# Fitting a minibinder to a core-binding domain

A surface that mixes charged side chains with oily ones poses a chemical problem: a partner must cover the nonpolar patches while compensating any charge it strips of water. Here that surface belongs to the core-binding (CB) domain-containing protein from bacterium ADurb.Bin236, and the partner is an 82-residue minibinder. All structures and binding changes below are computed, and none has been confirmed by measurement.

Target sequence: MATKKAKEITFEKAIPAFLKYLTDEGKNERTVAVYGRCLENVATHFGADKPLGKLTPATIGTFFKSDALLKKPNGKAKSEITVTQNKRVFRMMLVWAQEKGYLAEVPLPKSEMKKGRAQEGTDADAGNAADAPQGN

Starting binder: SLLDEMKEYVKQGDSDDALALAAKNPSLMAELRRALKSVSGEEGRRLSSFASWAEAVLLAHAAYDRSERREYGLPDPDEASQ

Co-folded model of the target and the binder:
Amino acid sequence: MATKKAKEITFEKAIPAFLKYLTDEGKNERTVAVYGRCLENVATHFGADKPLGKLTPATIGTFFKSDALLKKPNGKAKSEITVTQNKRVFRMMLVWAQEKGYLAEVPLPKSEMKKGRAQEGTDADAGNAADAPQGN
Amino acid sequence: SLLDEMKEYVKQGDSDDALALAAKNPSLMAELRRALKSVSGEEGRRLSSFASWAEAVLLAHAAYDRSERREYGLPDPDEASQ
């Protein structure tokens, strides 16, 4: 019997637990604070009471193309570094959640599964003026 | 100048645009910190607050880039620890 179902946890519970995990692992305090702000932005989009187990590659893929991630409240594009940081930190929490049993698998689209840091360097070189979506 | 453009973004409350300039121009934060030595009052406080925040964001971004495998204890956090 595979009775080990994914434990239910919402964004509002998962975020502080993940940040505490990072702190306990010795992550720099300033870095943890930045990561917390990134995750609050993500939680605002999905809803603080949204269970992580309800996330799918489709819903995350839609978020990654959404104005909620890509645009400031005034409608102007967010900087590439801000967008990249939000996506990275969100991925890190999802991996942690899977390791903790809150997710059976990390629900990222395959196109968002990065290898190492290559995309980071490319994004920095491209700058904000050149970070338009591929369909641009 | 880029420093003047960044300071104007901060004045207008467009900190994300100011951050974008700093991310594209490695010396710009150092220029801002040097300029802050001669700025006082509300402008100085606003720019100093921005500088502290921007430096933290850029530091966290660089730290992620340098140490993603080491910090996760995983072969590749981008591949399939799934």

Each mutant carries one binder substitution and is compared with the working design, the best so far. Initially that is the starting binder, which the model cannot place reliably on the target.

## The tail loop and helices 2 and 4

Problem: Is the binder improved by changing leucine 74 to valine?

Solution: It appears not; predicted binding is about the same. Val74, in the tail loop, rests against target Arg91, but that contact brings no evident advantage. Leucine stays.

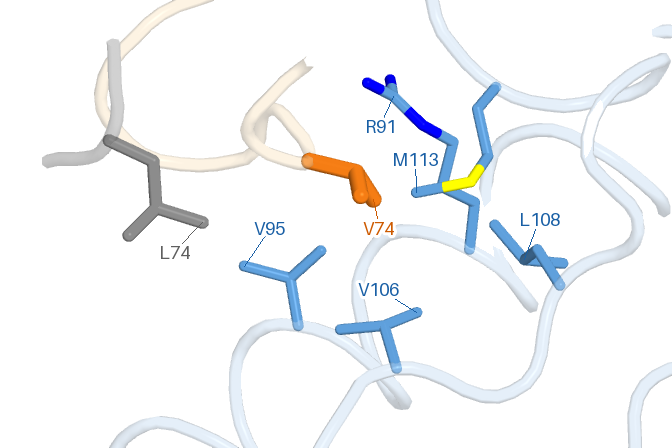
Leucine 74 to valine near target Arg91, Val95 and Met113, with the old binder overlaid on the new pose (old side chain gray, new orange, target residues blue). These views use one predicted model apiece and draw its polar contacts as dashes; some don't hold up in repeat predictions, and the text doesn't count them.

Problem: Up, down or flat: how does tyrosine 72 to histidine affect predicted binding?

Solution: Roughly flat. Neither ring at this helix 4 position yields a dependable pose, so there are no contacts to compare.

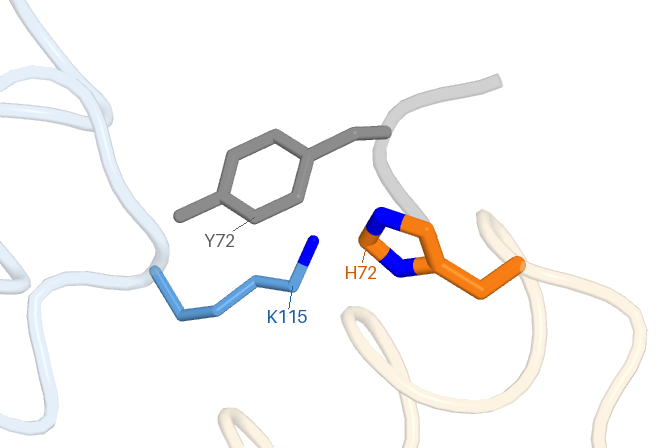
Tyrosine 72 to histidine near target Lys115, with the old binder overlaid on the new pose.

Problem: Is lysine 24 to valine good or bad news for binding?

Solution: Bad news: predicted binding suffers. With both placements uncertain, contacts cannot say why. Valine's branched side chain may suit helix 2 less well than lysine.

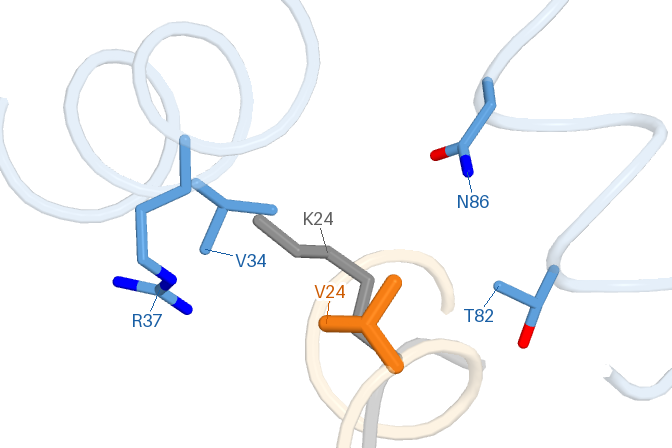
Lysine 24 to valine near target Val34 and Arg37, with the old binder overlaid on the new pose.

Problem: How does the alanine 60 to tyrosine mutant bind compared with the working design?

Solution: More weakly, by prediction. The substitution adds a bulky ring to helix 4, but neither version docks convincingly, so crowding is only a guess.

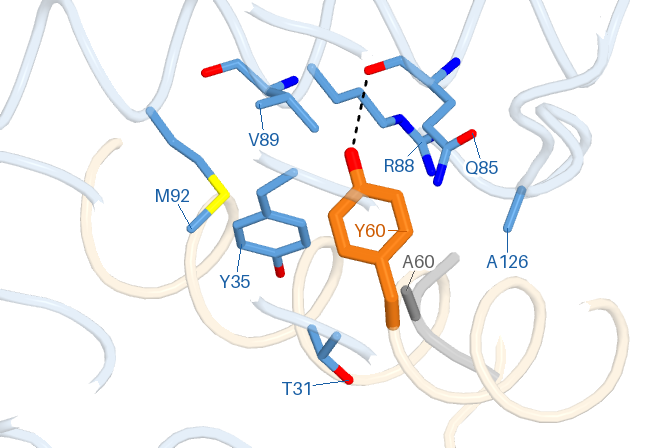
Alanine 60 to tyrosine near target Thr31, Tyr35 and Gln85.

Problem: Is binding gained or reduced with tyrosine 64 to arginine?

Solution: Reduced, in the model. The pose remains unresolved, though added positive charge on helix 4 may be unwelcome on a target rich in lysine and arginine.

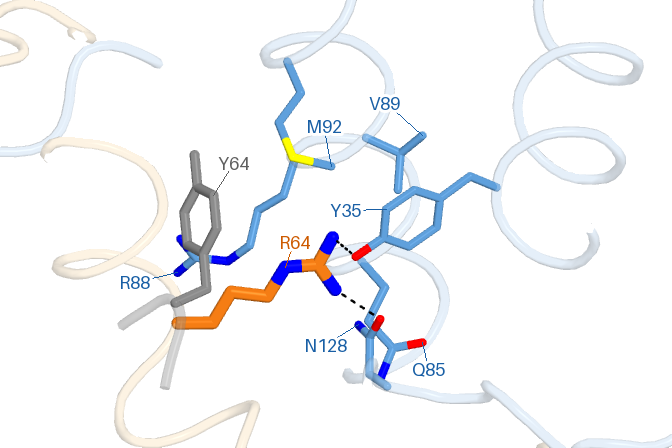
Tyrosine 64 to arginine near target Tyr35 and Arg88, with the old binder overlaid on the new pose.

Problem: Does aspartate 16 to histidine improve the binder?

Solution: It appears not; predicted binding worsens. Helix 2 loses a negative charge, which could matter against this target, but there are no trustworthy contacts to check.

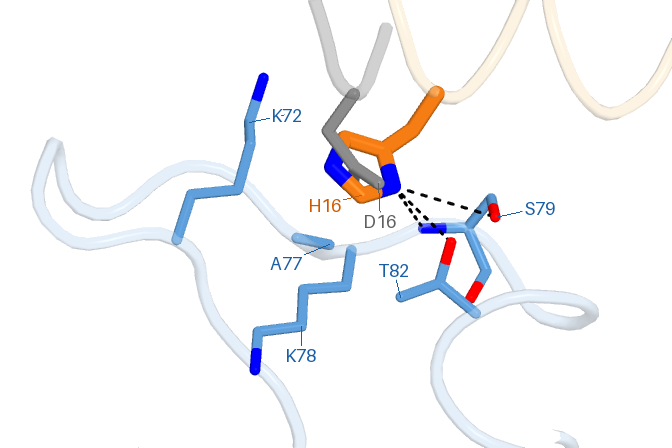
Aspartate 16 to histidine near target Lys78, Ser79 and Thr82.

Problem: Does alanine 20 to arginine send predicted binding up, down or neither?

Solution: Neither, to any clear degree. Placement stays uncertain, and this helix 2 position shows that added positive charge is not always penalized. The starting binder remains the working design.

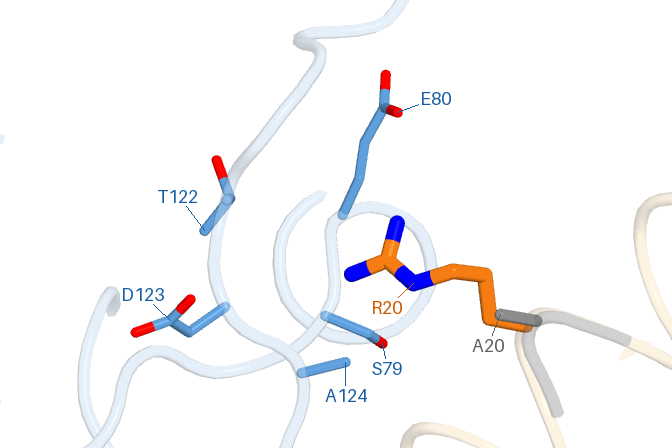
Alanine 20 to arginine near target Ser79 and Glu80, with the old binder overlaid on the new pose.

## Helix 4 and the loop beyond it

Problem: Is alanine 56 to aspartate good or bad news?

Solution: Good news: predicted binding rises sharply. A well-defined pose emerges, with Asp56 of helix 4 lying against target Arg30 and forming a salt bridge, a close pairing of opposite charges. Alanine offers no such charge, so this pair plausibly anchors the helix. The mutant becomes the working design.

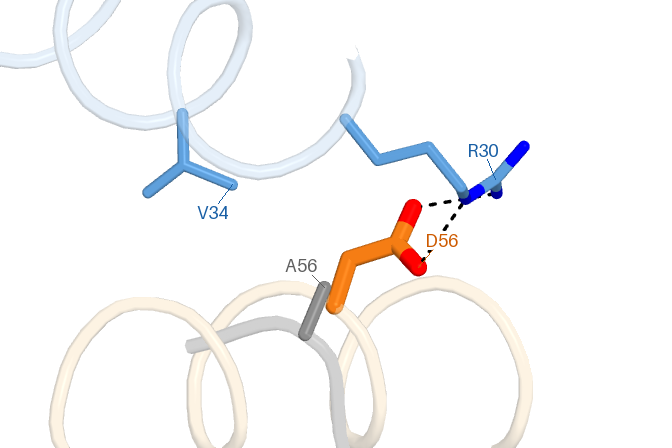
Alanine 56 to aspartate near target Arg30 and Val34.

Problem: How does the aspartate 56 to valine mutant compare with the working design?

Solution: It is predicted to bind far more weakly. Uncharged valine cannot keep the salt bridge to target Arg30, and the pose becomes unreliable again.

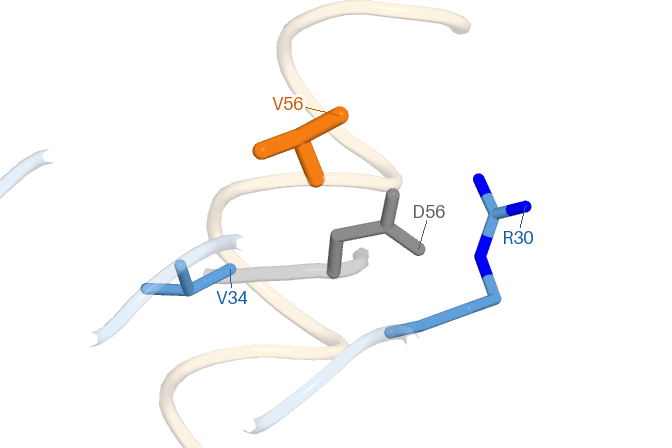
Aspartate 56 to valine near target Arg30 and Val34, with the mutant overlaid on the earlier pose.

Problem: Is binding gained or reduced with proline 77 to asparagine?

Solution: Greatly reduced, by prediction, and the defined pose is lost. Pro77 makes no consistent target contact, so the interface does not explain this. Its ring may restrain the tail loop in a useful shape.

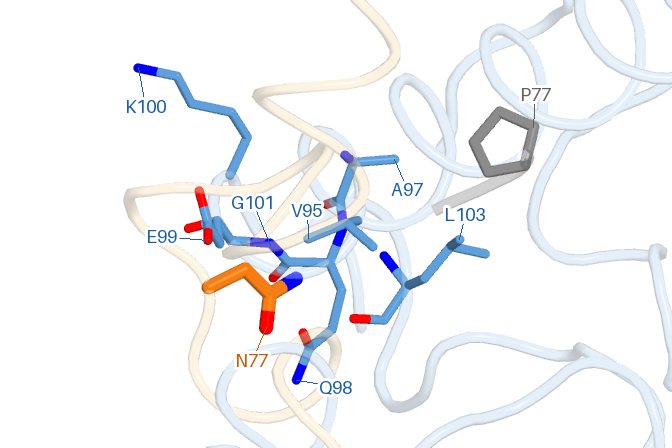
Proline 77 to asparagine near target Val95 and Gln98, with the mutant overlaid on the earlier pose.

Problem: Is the binder improved by glutamate 68 to methionine?

Solution: It appears not; predicted binding worsens drastically. Glu68, on helix 4, forms a salt bridge with target Lys27 and rests on target Met92. Methionine could supply packing but no charge, and the mutant has no dependable pose, suggesting that the charge matters.

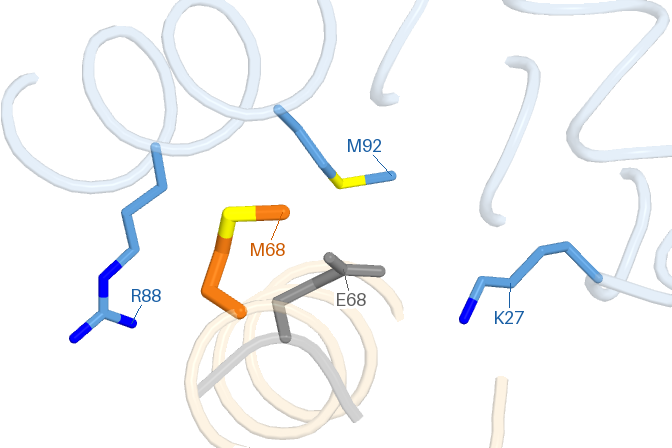
Glutamate 68 to methionine near target Lys27, Arg88 and Met92, with the mutant overlaid on the earlier pose.

Problem: Up, down or flat: what does aspartate 56 to leucine do to predicted binding?

Solution: Far down. As with alanine and valine, the model cannot settle on a pose. A larger hydrocarbon seems no replacement for the charge pairing with target Arg30, so Asp56 stays.

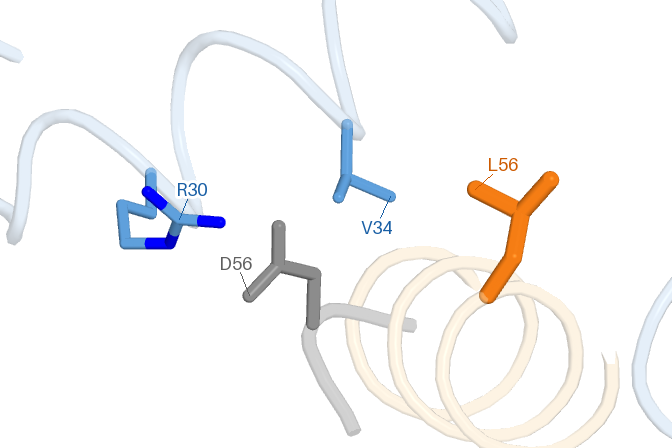
Aspartate 56 to leucine near target Arg30 and Val34, with the mutant overlaid on the earlier pose.

## The contact face of helix 4 and the tail

Problem: Is histidine 61 to tyrosine good or bad news?

Solution: Good news: predicted binding rises. His61 touches target Ile81 and hydrogen bonds to target Arg88. In a shifted pose, Tyr61 spreads across target Ile81, Thr84, Gln85 and Arg88, and its backbone hydrogen bonds to that arginine. The larger ring probably covers this helical surface better. Tyr61 joins the working design.

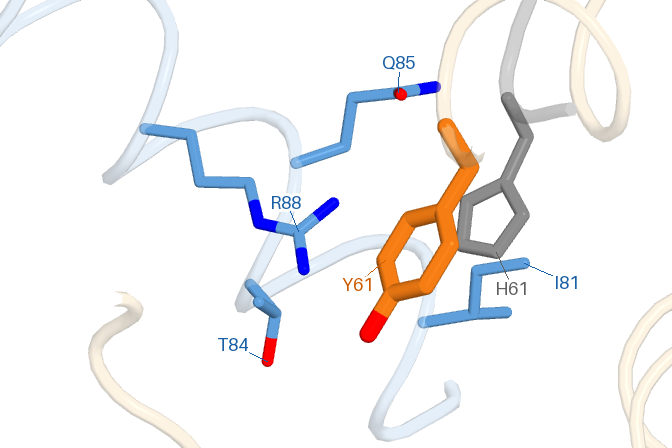
Histidine 61 to tyrosine near target Ile81, Thr84, Gln85 and Arg88.

Problem: How does the tyrosine 61 to asparagine mutant bind relative to the working design?

Solution: Far more weakly, the model predicts, and with no reliable placement. Asparagine can hydrogen bond but has no ring to lay over target Ile81 and its neighbors, which points to packing as this position's main job.

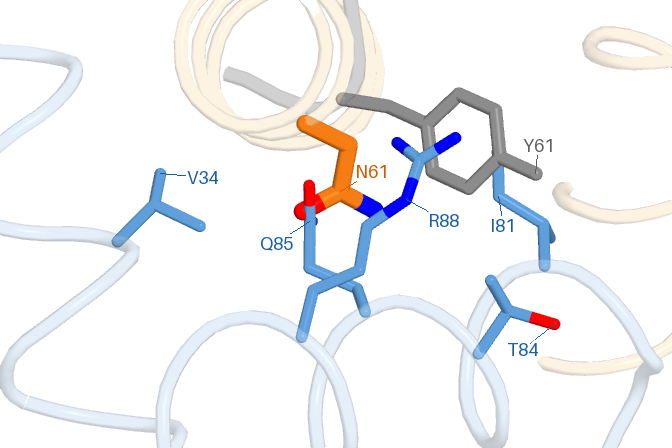
Tyrosine 61 to asparagine near target Ile81, Thr84 and Gln85, with the mutant overlaid on the earlier pose.

Problem: Is binding gained or reduced with alanine 63 to aspartate?

Solution: Gained, by prediction. Ala63 only grazes target Lys27 and Thr31, whereas Asp63 forms a salt bridge with the lysine and a hydrogen bond with the threonine. The pose shifts and binder Asp16 loses its packing against target Lys78, but the new polar pairs seem to outweigh that. Asp63 is carried forward.

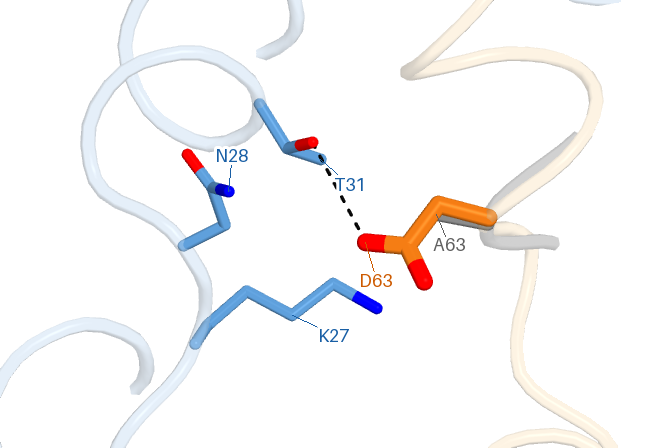
Alanine 63 to aspartate near target Lys27 and Thr31, with the old binder overlaid on the new pose.

Problem: Does leucine 74 to phenylalanine improve the binder?

Solution: It appears not; predicted binding hardly changes. Leu74 nestles against target Arg91, Val95 and Met113. With Phe74 the pose shifts, and that packing gives way to a hydrogen bond between its backbone and that of target Gly116. Given the earlier valine result, this loop position looks tolerant of different nonpolar shapes. Leucine stays.

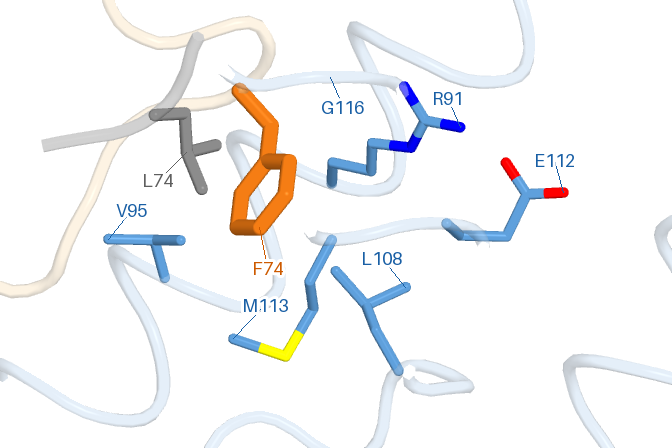
Leucine 74 to phenylalanine near target Arg91, Met113 and Gly116, with the old binder overlaid on the new pose.

Problem: Up, down or flat: how does aspartate 56 to lysine affect predicted binding?

Solution: Steeply down. The salt bridge is gone, and Lys56 merely brushes target Arg30 and Val34, probably repelled by the arginine. The pose shifts: the backbones of binder Ala60 and Tyr64 gain hydrogen bonds to target Tyr35, and binder Asp63 packs against target Thr31. These additions evidently do not compensate.

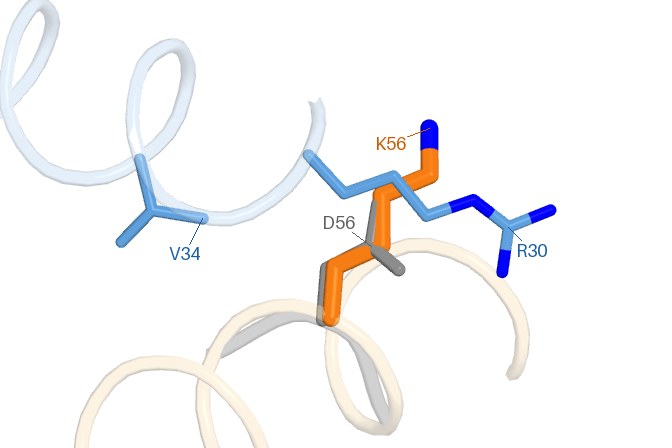
Aspartate 56 to lysine near target Arg30 and Val34.

Problem: Is tyrosine 64 to alanine good or bad news?

Solution: Good news: predicted binding rises. Tyr64 leans on target Arg88 and Met92. Ala64, in a different pose, sits against target Tyr35 and Arg88, with its backbone hydrogen bonded to Tyr35. A small side chain may let helix 4 seat more snugly, which long arginine would not allow, although the changed pose makes the cause uncertain. Ala64 is kept.

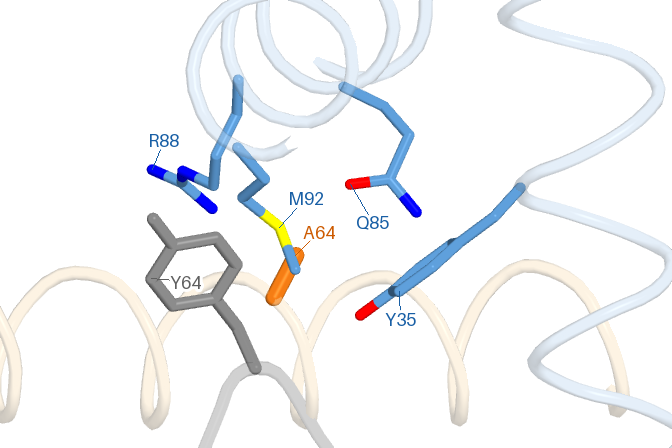
Tyrosine 64 to alanine near target Tyr35, Arg88 and Met92.

## The assembled interface

The best design combines alanine 56 to aspartate, histidine 61 to tyrosine, alanine 63 to aspartate and tyrosine 64 to alanine. It has a confidently modelled interface and is predicted to bind far better than the starting binder.

Final binder: SLLDEMKEYVKQGDSDDALALAAKNPSLMAELRRALKSVSGEEGRRLSSFASWAEDVLLAYADADRSERREYGLPDPDEASQ

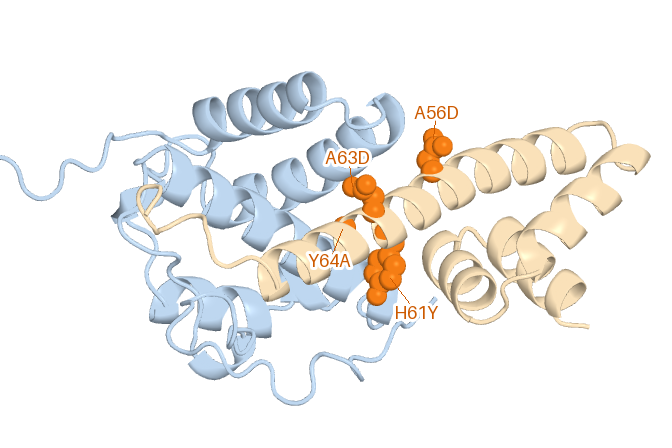
The whole final complex, with the target pale blue, the binder pale orange and side chains that differ from the start as orange spheres.

The predictions favor an acidic helix 4 facing the target's positive charges. Binder Asp56 pairs with target Arg30, and Asp63 with target Lys27. Binder Asp65 and Glu68 both engage target Arg88 in the final pose, while Glu71 pairs with target Arg91. Helix 2 adds support: Asp16 hydrogen bonds to target Ser79 and Thr82, Asp17 pairs with target Lys72, and Leu19 touches target Ile81. Positions 17, 19, 65 and 71 are never varied, so their importance is inferred from contacts alone.

Among these charges, the predictions favor a large aromatic ring at binder position 61, over target Ile81, Thr84 and Gln85, and small residues at 60 and 64, beside target Tyr35. They disfavor nonpolar or positive residues at 56, asparagine at 61, and giving up Asp16, Lys24, Glu68 or Pro77 for the replacements tried.